# Interface edits in an antibody Fv designed against a DUF3006 protein

The starting design is an antibody Fv whose heavy chain (HC) and light chain (LC) sit across the strands of a DUF3006 domain-containing protein from Bacillales. All structures and outcomes here are model predictions, not experimental results.

Target: MIRTGKYTVESIENDQVKLLSKEDETIAELLPVESFSFEIKEGDIVSVESNGSESGFEITLLETETNEMKSKVGDLLEKLKNKK

Starting design: VH: EVQLQESGPSLVKPSQTLSLTCSVTGDSVTDQFWSWIRKFPGNKLEYMGYIDYYGETGYHPSLKSRISITRDTSKNQYYLQLNSVTTEDTATYYCASRNRYVWGAGTTVTVSS VL: DIVLTQSPATLSVTPGDSVSLSCRASQSVKFFLHWYQQKSHESPRLLIKYAKILESGIPSRFSGSGSGTDFTLSINSVETEDFGMYFCQQDGRALWTFGGGTKLEIK

Here is the predicted structure of the unmutated complex.
């Protein structure tokens, strides 16, 4: 049973997706690509929420958080390139 | 196919800083999750730490006070810096793709007076 | 830290023998256990990922089994190129740990 929380998509290989918990370093999960209702990509930040049923959980792409992290990295690199 | 090559000094004096470079080809350094690993004499392996897709790092607790892993996306490289080395840091150092389980050839670093 | 204990430390065998190598984890790593081969002066080579999945290009005489805390790497009919060091690695946490290794040597 996957634990509710935020995860980074660490790898996608052989139709398996490895998720690494952002909140608890002792938690990693391996899920089939079919568990995702959207196109999943390495580096994505996702939310997993259990809805109380034994077989029920939902996985959503945290698009805003993913894009914010990408933008922060891009902005830092531009600042570093522009400084002499 | 991703390929990795370590480079840096083969000999470092105690108390100095060990600096190593991993040059990445076949993929962008921002597109994968990268690691530094070392093998001591006697074949014991230690995971030193990682740098993720966003440049965030995680380090082995015993190294946390003296390790730094960084990257330079314009050169497609990532780096290991280990401060205040002792002879116990003598090892073969590997860079690795964490999400593909692919390792570089390794570079042996001796810490000696 | 998750400690991986490999046994035996050394296996002395004749080509053609079948062998099993053990890796025990101090805590459950689910299926997050991988097997590598490392020959002298070479980088580690992934053999088995996620306990049981044979890596592309690895001979079918290699197989893996187990989950949780007890894992086995099996080599059916050892060939001369199989001698070398074998180690397990877990990534069920953010920081990896490695077993101490099993040396497979010619008898």
């Amino acid at each position: 049973m996957i634990r509710t929380g935020k995860y980074t998509v660490e790898s996608i290989e052989n139709d398996q997706v490895k998720l690494l918990s952002k909140e608890d370093e002792t938690i990693a999960e391996l899920l089939p690509v079919e568990s995702f209702s959207f196109e999943i990509k390495e580096g994505d930040i996702v939310s997993v929420e259990s809805n109380g049923s034994e077989s029920g959980f939902e996985i959503t792409l945290l698009e805003t958080e993913t894009n914010e992290m990408k933008s922060k990295v891009g902005d830092l690199l531009e600042k570093l390139k522009n400084k002499k | 196919e991703v390929q990795l090559q370590e480079s840096g000094p083969s000999l470092v004096k105690p108390s100095q800083t060990l600096s190593l470079t991993c040059s990445v080809t076949g993929d962008s350094v921002t597109d994968q999750f990268w690691s530094w690993i070392r093998k001591f004499p006697g074949n014991k392996l230690e995971y030193m730490g990682y740098i993720d897709y966003y440049g965030e790092t995680g380090y082995h607790p015993s190294l946390k006070s003296r390790i730094s892993i960084t990257r330079d996306t314009s050169k497609n490289q990532y780096y290991l810096q280990l401060n205040s080395v002792t002879t116990e840091d003598t090892a073969t150092y590997y860079c690795a793709s964490r999400n593909r389980y692919v390792w570089g050839a390794g570079t042996t670093v001796t810490v000696s007076s | 830290d998750i400690v991986l204990t490999q046994s035996p430390a050394t296996l002395s065998v004749t080509p053609g023998d079948s062998v099993s190598l053990s890796c025990r984890a101090s805590q459950s790593v689910k299926f997050f256990l991988h097997w590598y081969q490392q020959k002298s002066h070479e980088s580690p080579r992934l053999l088995i990922k996620y306990a049981k999945i044979l890596e592309s290009g690895i001979p079918s005489r290699f197989s893996g089994s187990g989950s949780g805390t007890d894992f086995t790497l099996s080599i059916n009919s050892v060939e001369t190129e199989d001698f070398g060091m074998y180690f397990c690695q877990q990534d069920g946490r953010a920081l990896w740990t490695f077993g101490g290794g099993t040396k497979l040597e010619i008898k």

Numbering is sequential along each chain, not by an antibody scheme. HC Phe33, Tyr53, Arg98 and Asn99 surround target Glu10, while HC Tyr54 reaches from target Gly43 and Ile45 to the helix bearing Met69, Lys70 and Val73. LC Phe32 rests against target Lys18, Ala28, Glu29 and Leu30, and LC Asp91 forms a salt bridge with that lysine. Each variant is made from, and compared with, the best design so far, called the incumbent.

(1) The edit is LC K49H, and the predicted verdict is stabilizing for binding. Framework Lys49 forms a salt bridge with target Glu13, whereas histidine only grazes target Glu13 and Asn14. These contacts do not explain the gain, but they show that a modelled salt bridge can be dispensable. The edit is carried forward.

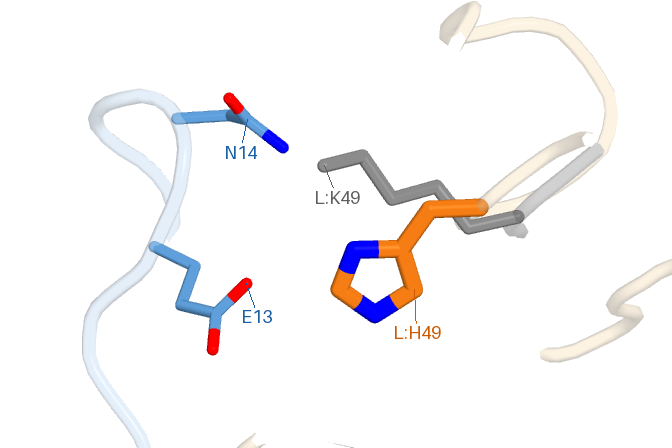
LC K49H, with the old side chain in gray, the new one in orange, and target Glu13 and Asn14 in blue. Throughout, dashed lines are the polar contacts of just the one model drawn; the text goes by what most predictions agree on, which may be fewer bonds.

(2) Relative to the incumbent, LC G92R strengthens the modelled association. In CDR-L3, glycine makes only marginal contact with target Thr26 to Ala28. Arginine hydrogen-bonds to the backbone of target Ala28 and forms a salt bridge with Glu29, while LC Ala94 gains a backbone hydrogen bond with target Thr26. Charge pairing and a better-anchored loop plausibly outweigh contacts lost by LC Lys30 and Ile53. The edit is kept.

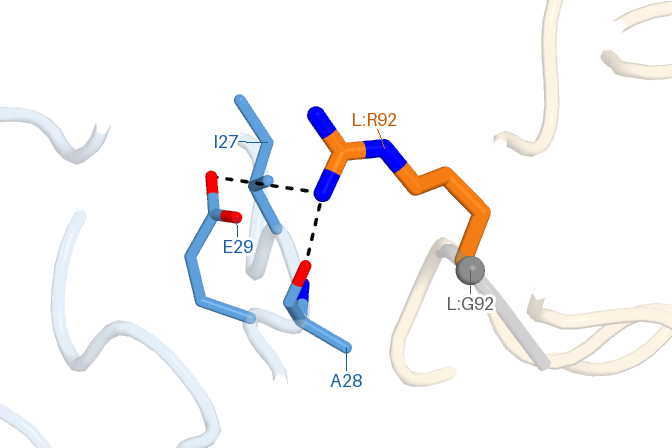
LC G92R beside target Ile27, Ala28 and Glu29.

(3) Together, LC K30Y and LC E55L seem to disfavor complex formation in the prediction. Tyrosine in CDR-L1 gives up the salt bridge to target Glu29. Leucine in CDR-L2 removes a negative charge near target Glu13 but finds no lasting contact. The lost attraction may exceed the relieved repulsion, although neither edit is isolated. Both are dropped.

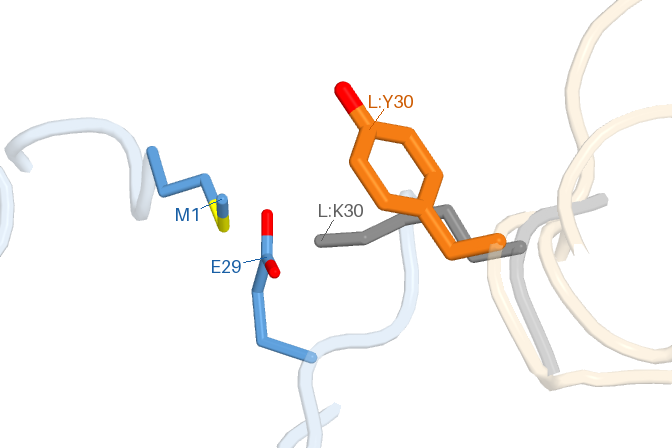
LC K30Y with target Met1 and Glu29.

(4) The variant combining HC R98E and LC R92Y shows far poorer predicted binding. The arginines, in CDR-H3 and CDR-L3, pair with target Glu10 and Glu29 respectively. Their replacements scarcely reach the target, and the Fv adopts a different pose. Losing positive charge opposite these acidic residues is a likely cause, but this variant cannot apportion the damage. The incumbent stands.

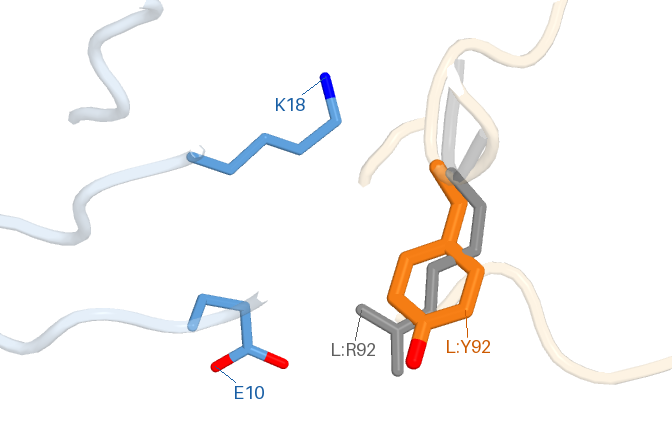
LC R92Y with target Glu10 and Lys18, the old binder superposed on the new pose.

(5) Variant HC R98Q gives essentially no change in predicted affinity. Glutamine replaces the salt bridge to target Glu10 with a hydrogen bond and removes a positive charge near target Lys18. These effects may roughly cancel, alongside contacts gained by LC Arg93 and lost by LC Ala94 and HC Asn99. Arginine stays.

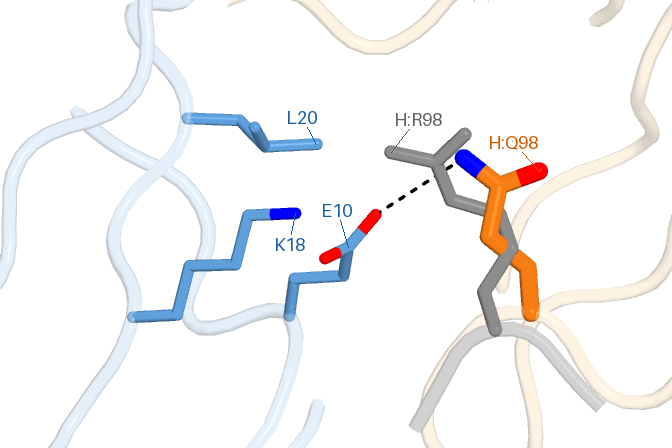
HC R98Q among target Glu10, Lys18 and Leu20.

(6) Next to the incumbent, the HC R98E variant is predicted to bind far worse. The salt bridge to target Glu10 disappears, and in a different pose the glutamate hydrogen-bonds to target Gln16. Since neutral glutamine is tolerated, repulsion from Glu10 is a likelier cause than loss of the bridge alone. This edit suffices for a large loss without LC R92Y, and it is discarded.

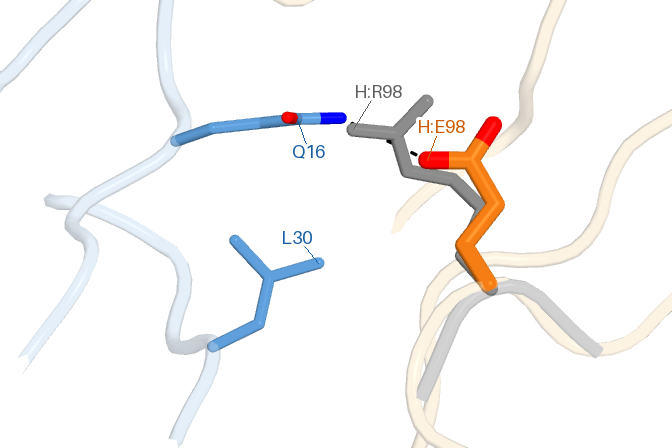
HC R98E with target Gln16 and Leu30, the old binder superposed on the new pose.

(7) For LC F32Y, the computed verdict is strongly destabilizing for binding. Phenylalanine in CDR-L1 lies against target Lys18, Ala28, Glu29 and Leu30, whereas tyrosine retains only Leu30. The pose shifts, adding HC contacts but breaking LC ones, including the Lys30 salt bridge to target Glu29. The added hydroxyl may be hard to accommodate here. The edit is not kept.

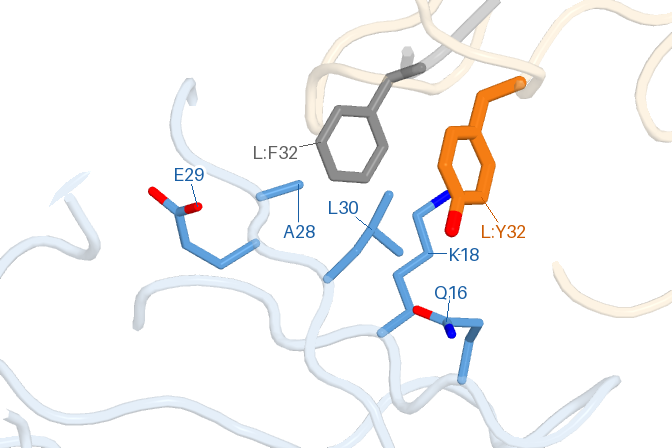
LC F32Y with target Gln16, Lys18, Ala28, Glu29 and Leu30.

(8) Relative to the incumbent, HC Y101D weakens the predicted association. This CDR-H3 tyrosine only brushes target Lys18, and aspartate makes no persistent contact despite its complementary charge. The contacts explain little, though the ring may help support the loop. Tyrosine remains.

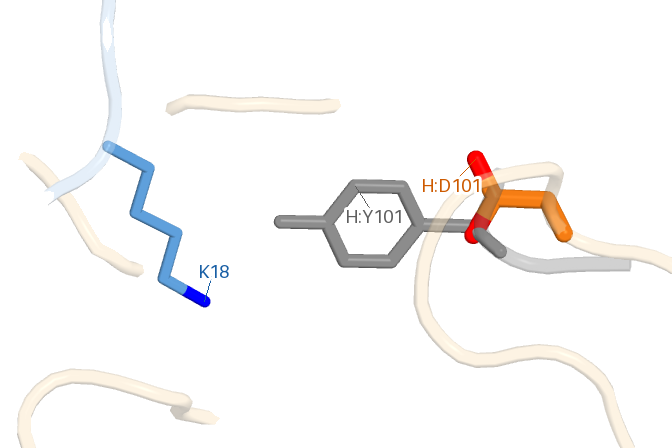
HC Y101D near target Lys18.

(9) In the model, HC Y53H appears to disfavor complex formation. Tyrosine in CDR-H2 hydrogen-bonds to the backbone of target Glu10 and lies against Glu10, Glu42 and Gly43. Histidine still meets Glu10 and Gly43 but loses the hydrogen bond and the Glu42 contact, presumably because its reach is shorter. The incumbent is unchanged.

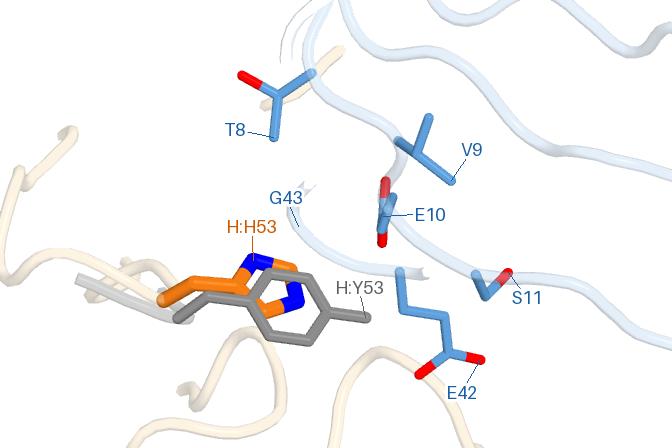
HC Y53H with target Thr8 to Ser11, Glu42 and Gly43.

(10) The HC Y53N variant shows much poorer computed binding. Asparagine loses both the hydrogen bond and the packing of tyrosine, merely skimming target Thr8 and Gly43. LC Ala94 also loses a hydrogen bond to target Thr26. The larger penalty than with histidine suggests that a ring is valuable in itself. The edit is rejected.

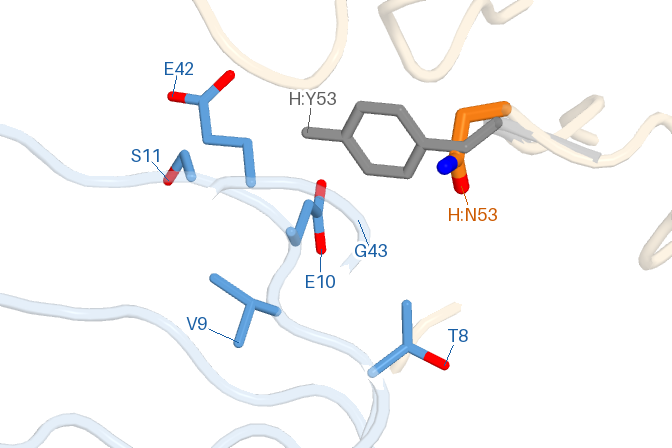
HC Y53N with target Thr8 to Ser11, Glu42 and Gly43.

(11) The variant with LC K30R and LC Y50T gives a loss in predicted affinity. Arginine preserves the salt bridge to target Glu29, while threonine in CDR-L2 surrenders most of tyrosine's contact with target Leu30. Reduced cover of that hydrophobic side chain is a plausible cause, but the edits are not tested separately. Neither is retained.

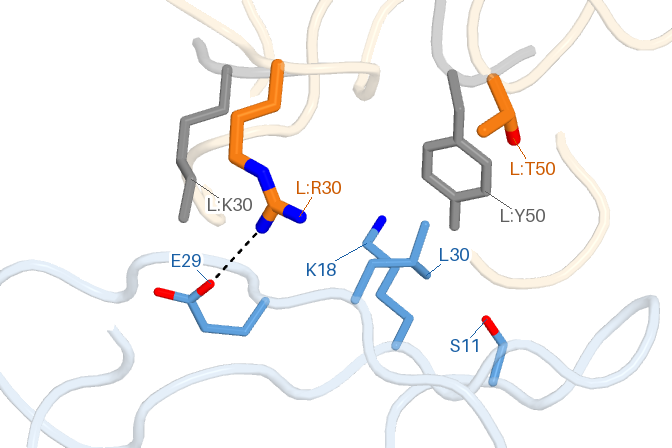
LC K30R and LC Y50T with target Ser11, Lys18, Glu29 and Leu30.

(12) Next to the incumbent, the LC A94L variant is expected to bind worse. Alanine in CDR-L3 nestles against target Leu20 and Thr26, hydrogen-bonding to the latter through its own backbone. Leucine keeps the Leu20 contact and the backbone pairing but loses packing and another hydrogen bond at Thr26. Its bulk may spoil a close fit, and new HC contacts, including an Arg100 salt bridge to target Glu13, do not compensate. Alanine stays.

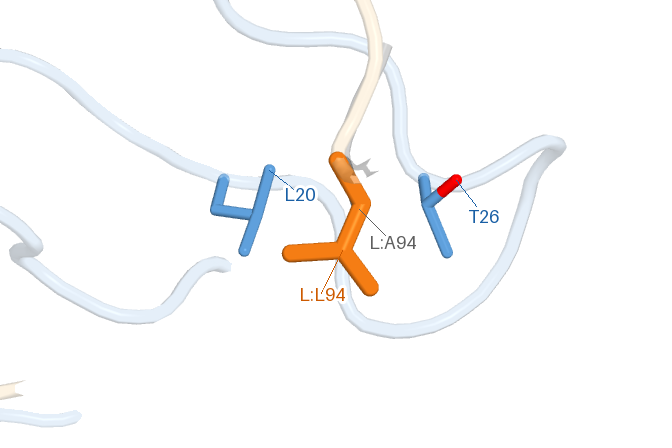
LC A94L beside target Leu20 and Thr26.

(13) The edits are HC D31N and LC F32V, and the predicted verdict is stabilizing for binding. In CDR-H1, asparagine removes a negative charge that grazes target Glu42. Valine gives up phenylalanine's broad packing and only brushes target Leu30. The pose shifts: HC Thr30 meets target Val73, HC Tyr50 meets target Leu20, and HC Tyr53 hydrogen-bonds to target Glu42, while LC Lys30, Tyr50 and Arg92 lose contacts. The same exchanges accompany the large loss with LC F32Y, so they cannot alone explain the gain. Less repulsion or less bulk may help, but neither edit can be credited separately. Both are carried forward.

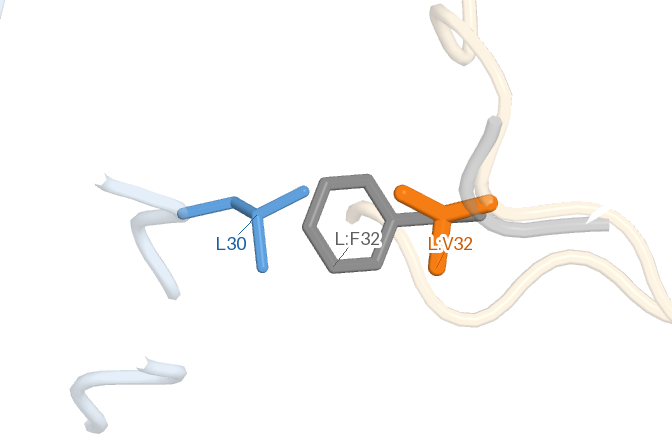
LC F32V with target Leu30, the old binder superposed on the new pose.

(14) Relative to the new incumbent, HC Y53F weakens the modelled association. Phenylalanine preserves the packing against target Glu10, Glu42 and Gly43 but loses the hydrogen bonds to Glu42 and the Glu10 backbone. The side chains differ only by a hydroxyl, which points to those bonds as the cause. Tyrosine is retained.

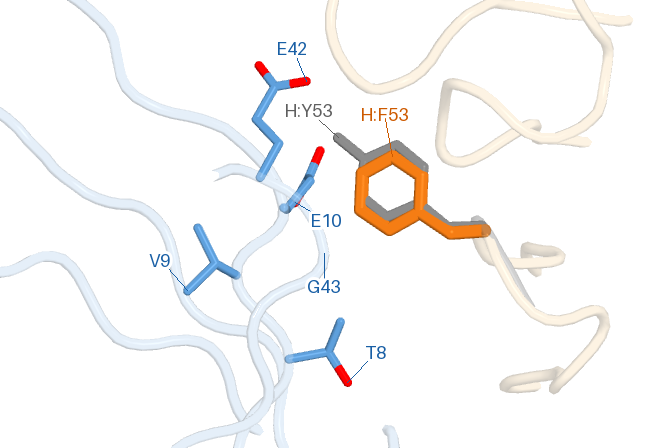
HC Y53F with target Thr8, Val9, Glu10, Glu42 and Gly43.

(15) Variant HC E56S yields no appreciable change in computed affinity. Serine in CDR-H2 loses glutamate's salt bridge to target Lys22, and HC Phe33 no longer rests on target Thr8. Pairing with this loop lysine may offer little over leaving both charges in water. The incumbent stands.

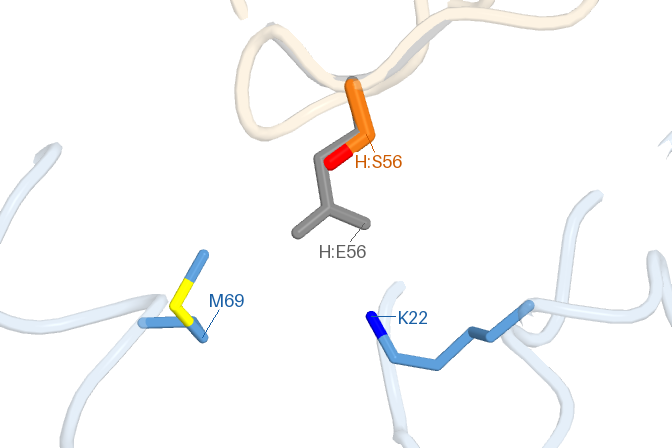
HC E56S with target Lys22 and Met69.

(16) Next to the incumbent, the LC K30N variant is predicted to bind about equally well. Since the shift in variant 13, lysine has no salt bridge to target Glu29 and only skirts target Leu30. Asparagine makes no lasting contact, but there is apparently little left to lose. The edit is not adopted.

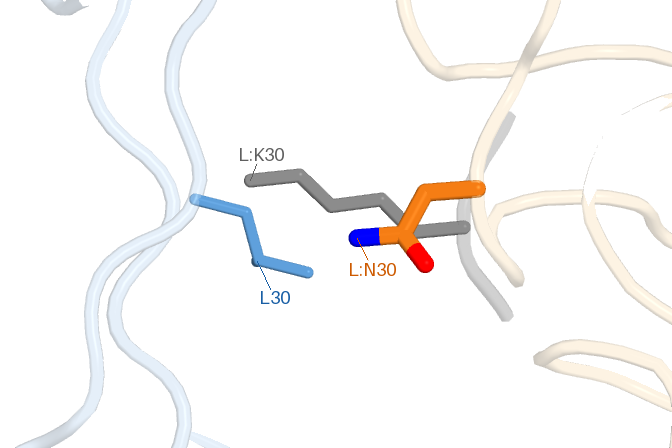
LC K30N near target Leu30.

(17) The variant with HC Y50M and LC A94N gives a large loss in predicted affinity. Methionine in CDR-H2 still contacts target Leu20. Asparagine trades alanine's backbone pairing with target Thr26 and contact with Ile27 for a hydrogen bond to the Glu25 backbone, and LC Leu95 leaves target Thr26. Disturbance of CDR-L3 would agree with the LC A94L result, although the HC edit may also contribute. Both are dropped.

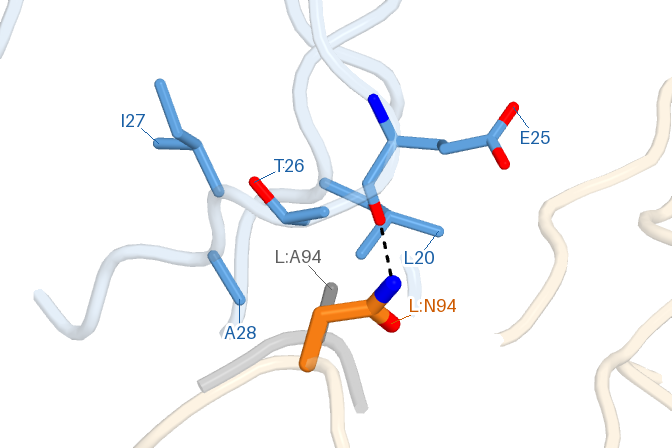
LC A94N with target Leu20 and Glu25 to Ala28.

The best design overall is variant 13, carrying HC D31N with LC F32V, K49H and G92R. Its predicted binding is far better than that of the start, and its interface is modelled with confidence.

Final design: VH: EVQLQESGPSLVKPSQTLSLTCSVTGDSVTNQFWSWIRKFPGNKLEYMGYIDYYGETGYHPSLKSRISITRDTSKNQYYLQLNSVTTEDTATYYCASRNRYVWGAGTTVTVSS VL: DIVLTQSPATLSVTPGDSVSLSCRASQSVKFVLHWYQQKSHESPRLLIHYAKILESGIPSRFSGSGSGTDFTLSINSVETEDFGMYFCQQDRRALWTFGGGTKLEIK

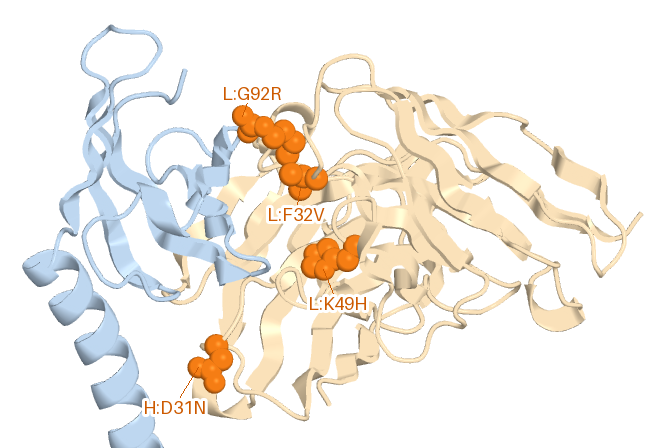
The final complex, with the target in pale blue, the binder in pale orange, and side chains that differ from the start as orange spheres.

The predictions favor a binder centered on target Glu10. HC position 53 is best served by tyrosine, with both ring and hydroxyl, and HC position 98 by arginine or glutamine, which can donate hydrogen bonds to the acid. Along target Thr26 to Glu29, they favor arginine at LC 92 and a small alanine at LC 94, allowing close backbone contact. Tyrosine is preferred to aspartate at HC 101, and histidine to lysine at LC 49; in the final model, these hydrogen-bond to target Lys18 and Glu13 respectively. HC Asn31 and LC Val32 are favored as a pair. HC Phe33, HC Tyr54 and LC Asp91 also carry contacts but remain untested, while HC 56 and LC 30 tolerate small polar side chains in the final pose.

The predictions argue against glutamate at HC 98, a shorter or hydroxyl-free side chain at HC 53, tyrosine at LC 32 and added bulk at LC 94.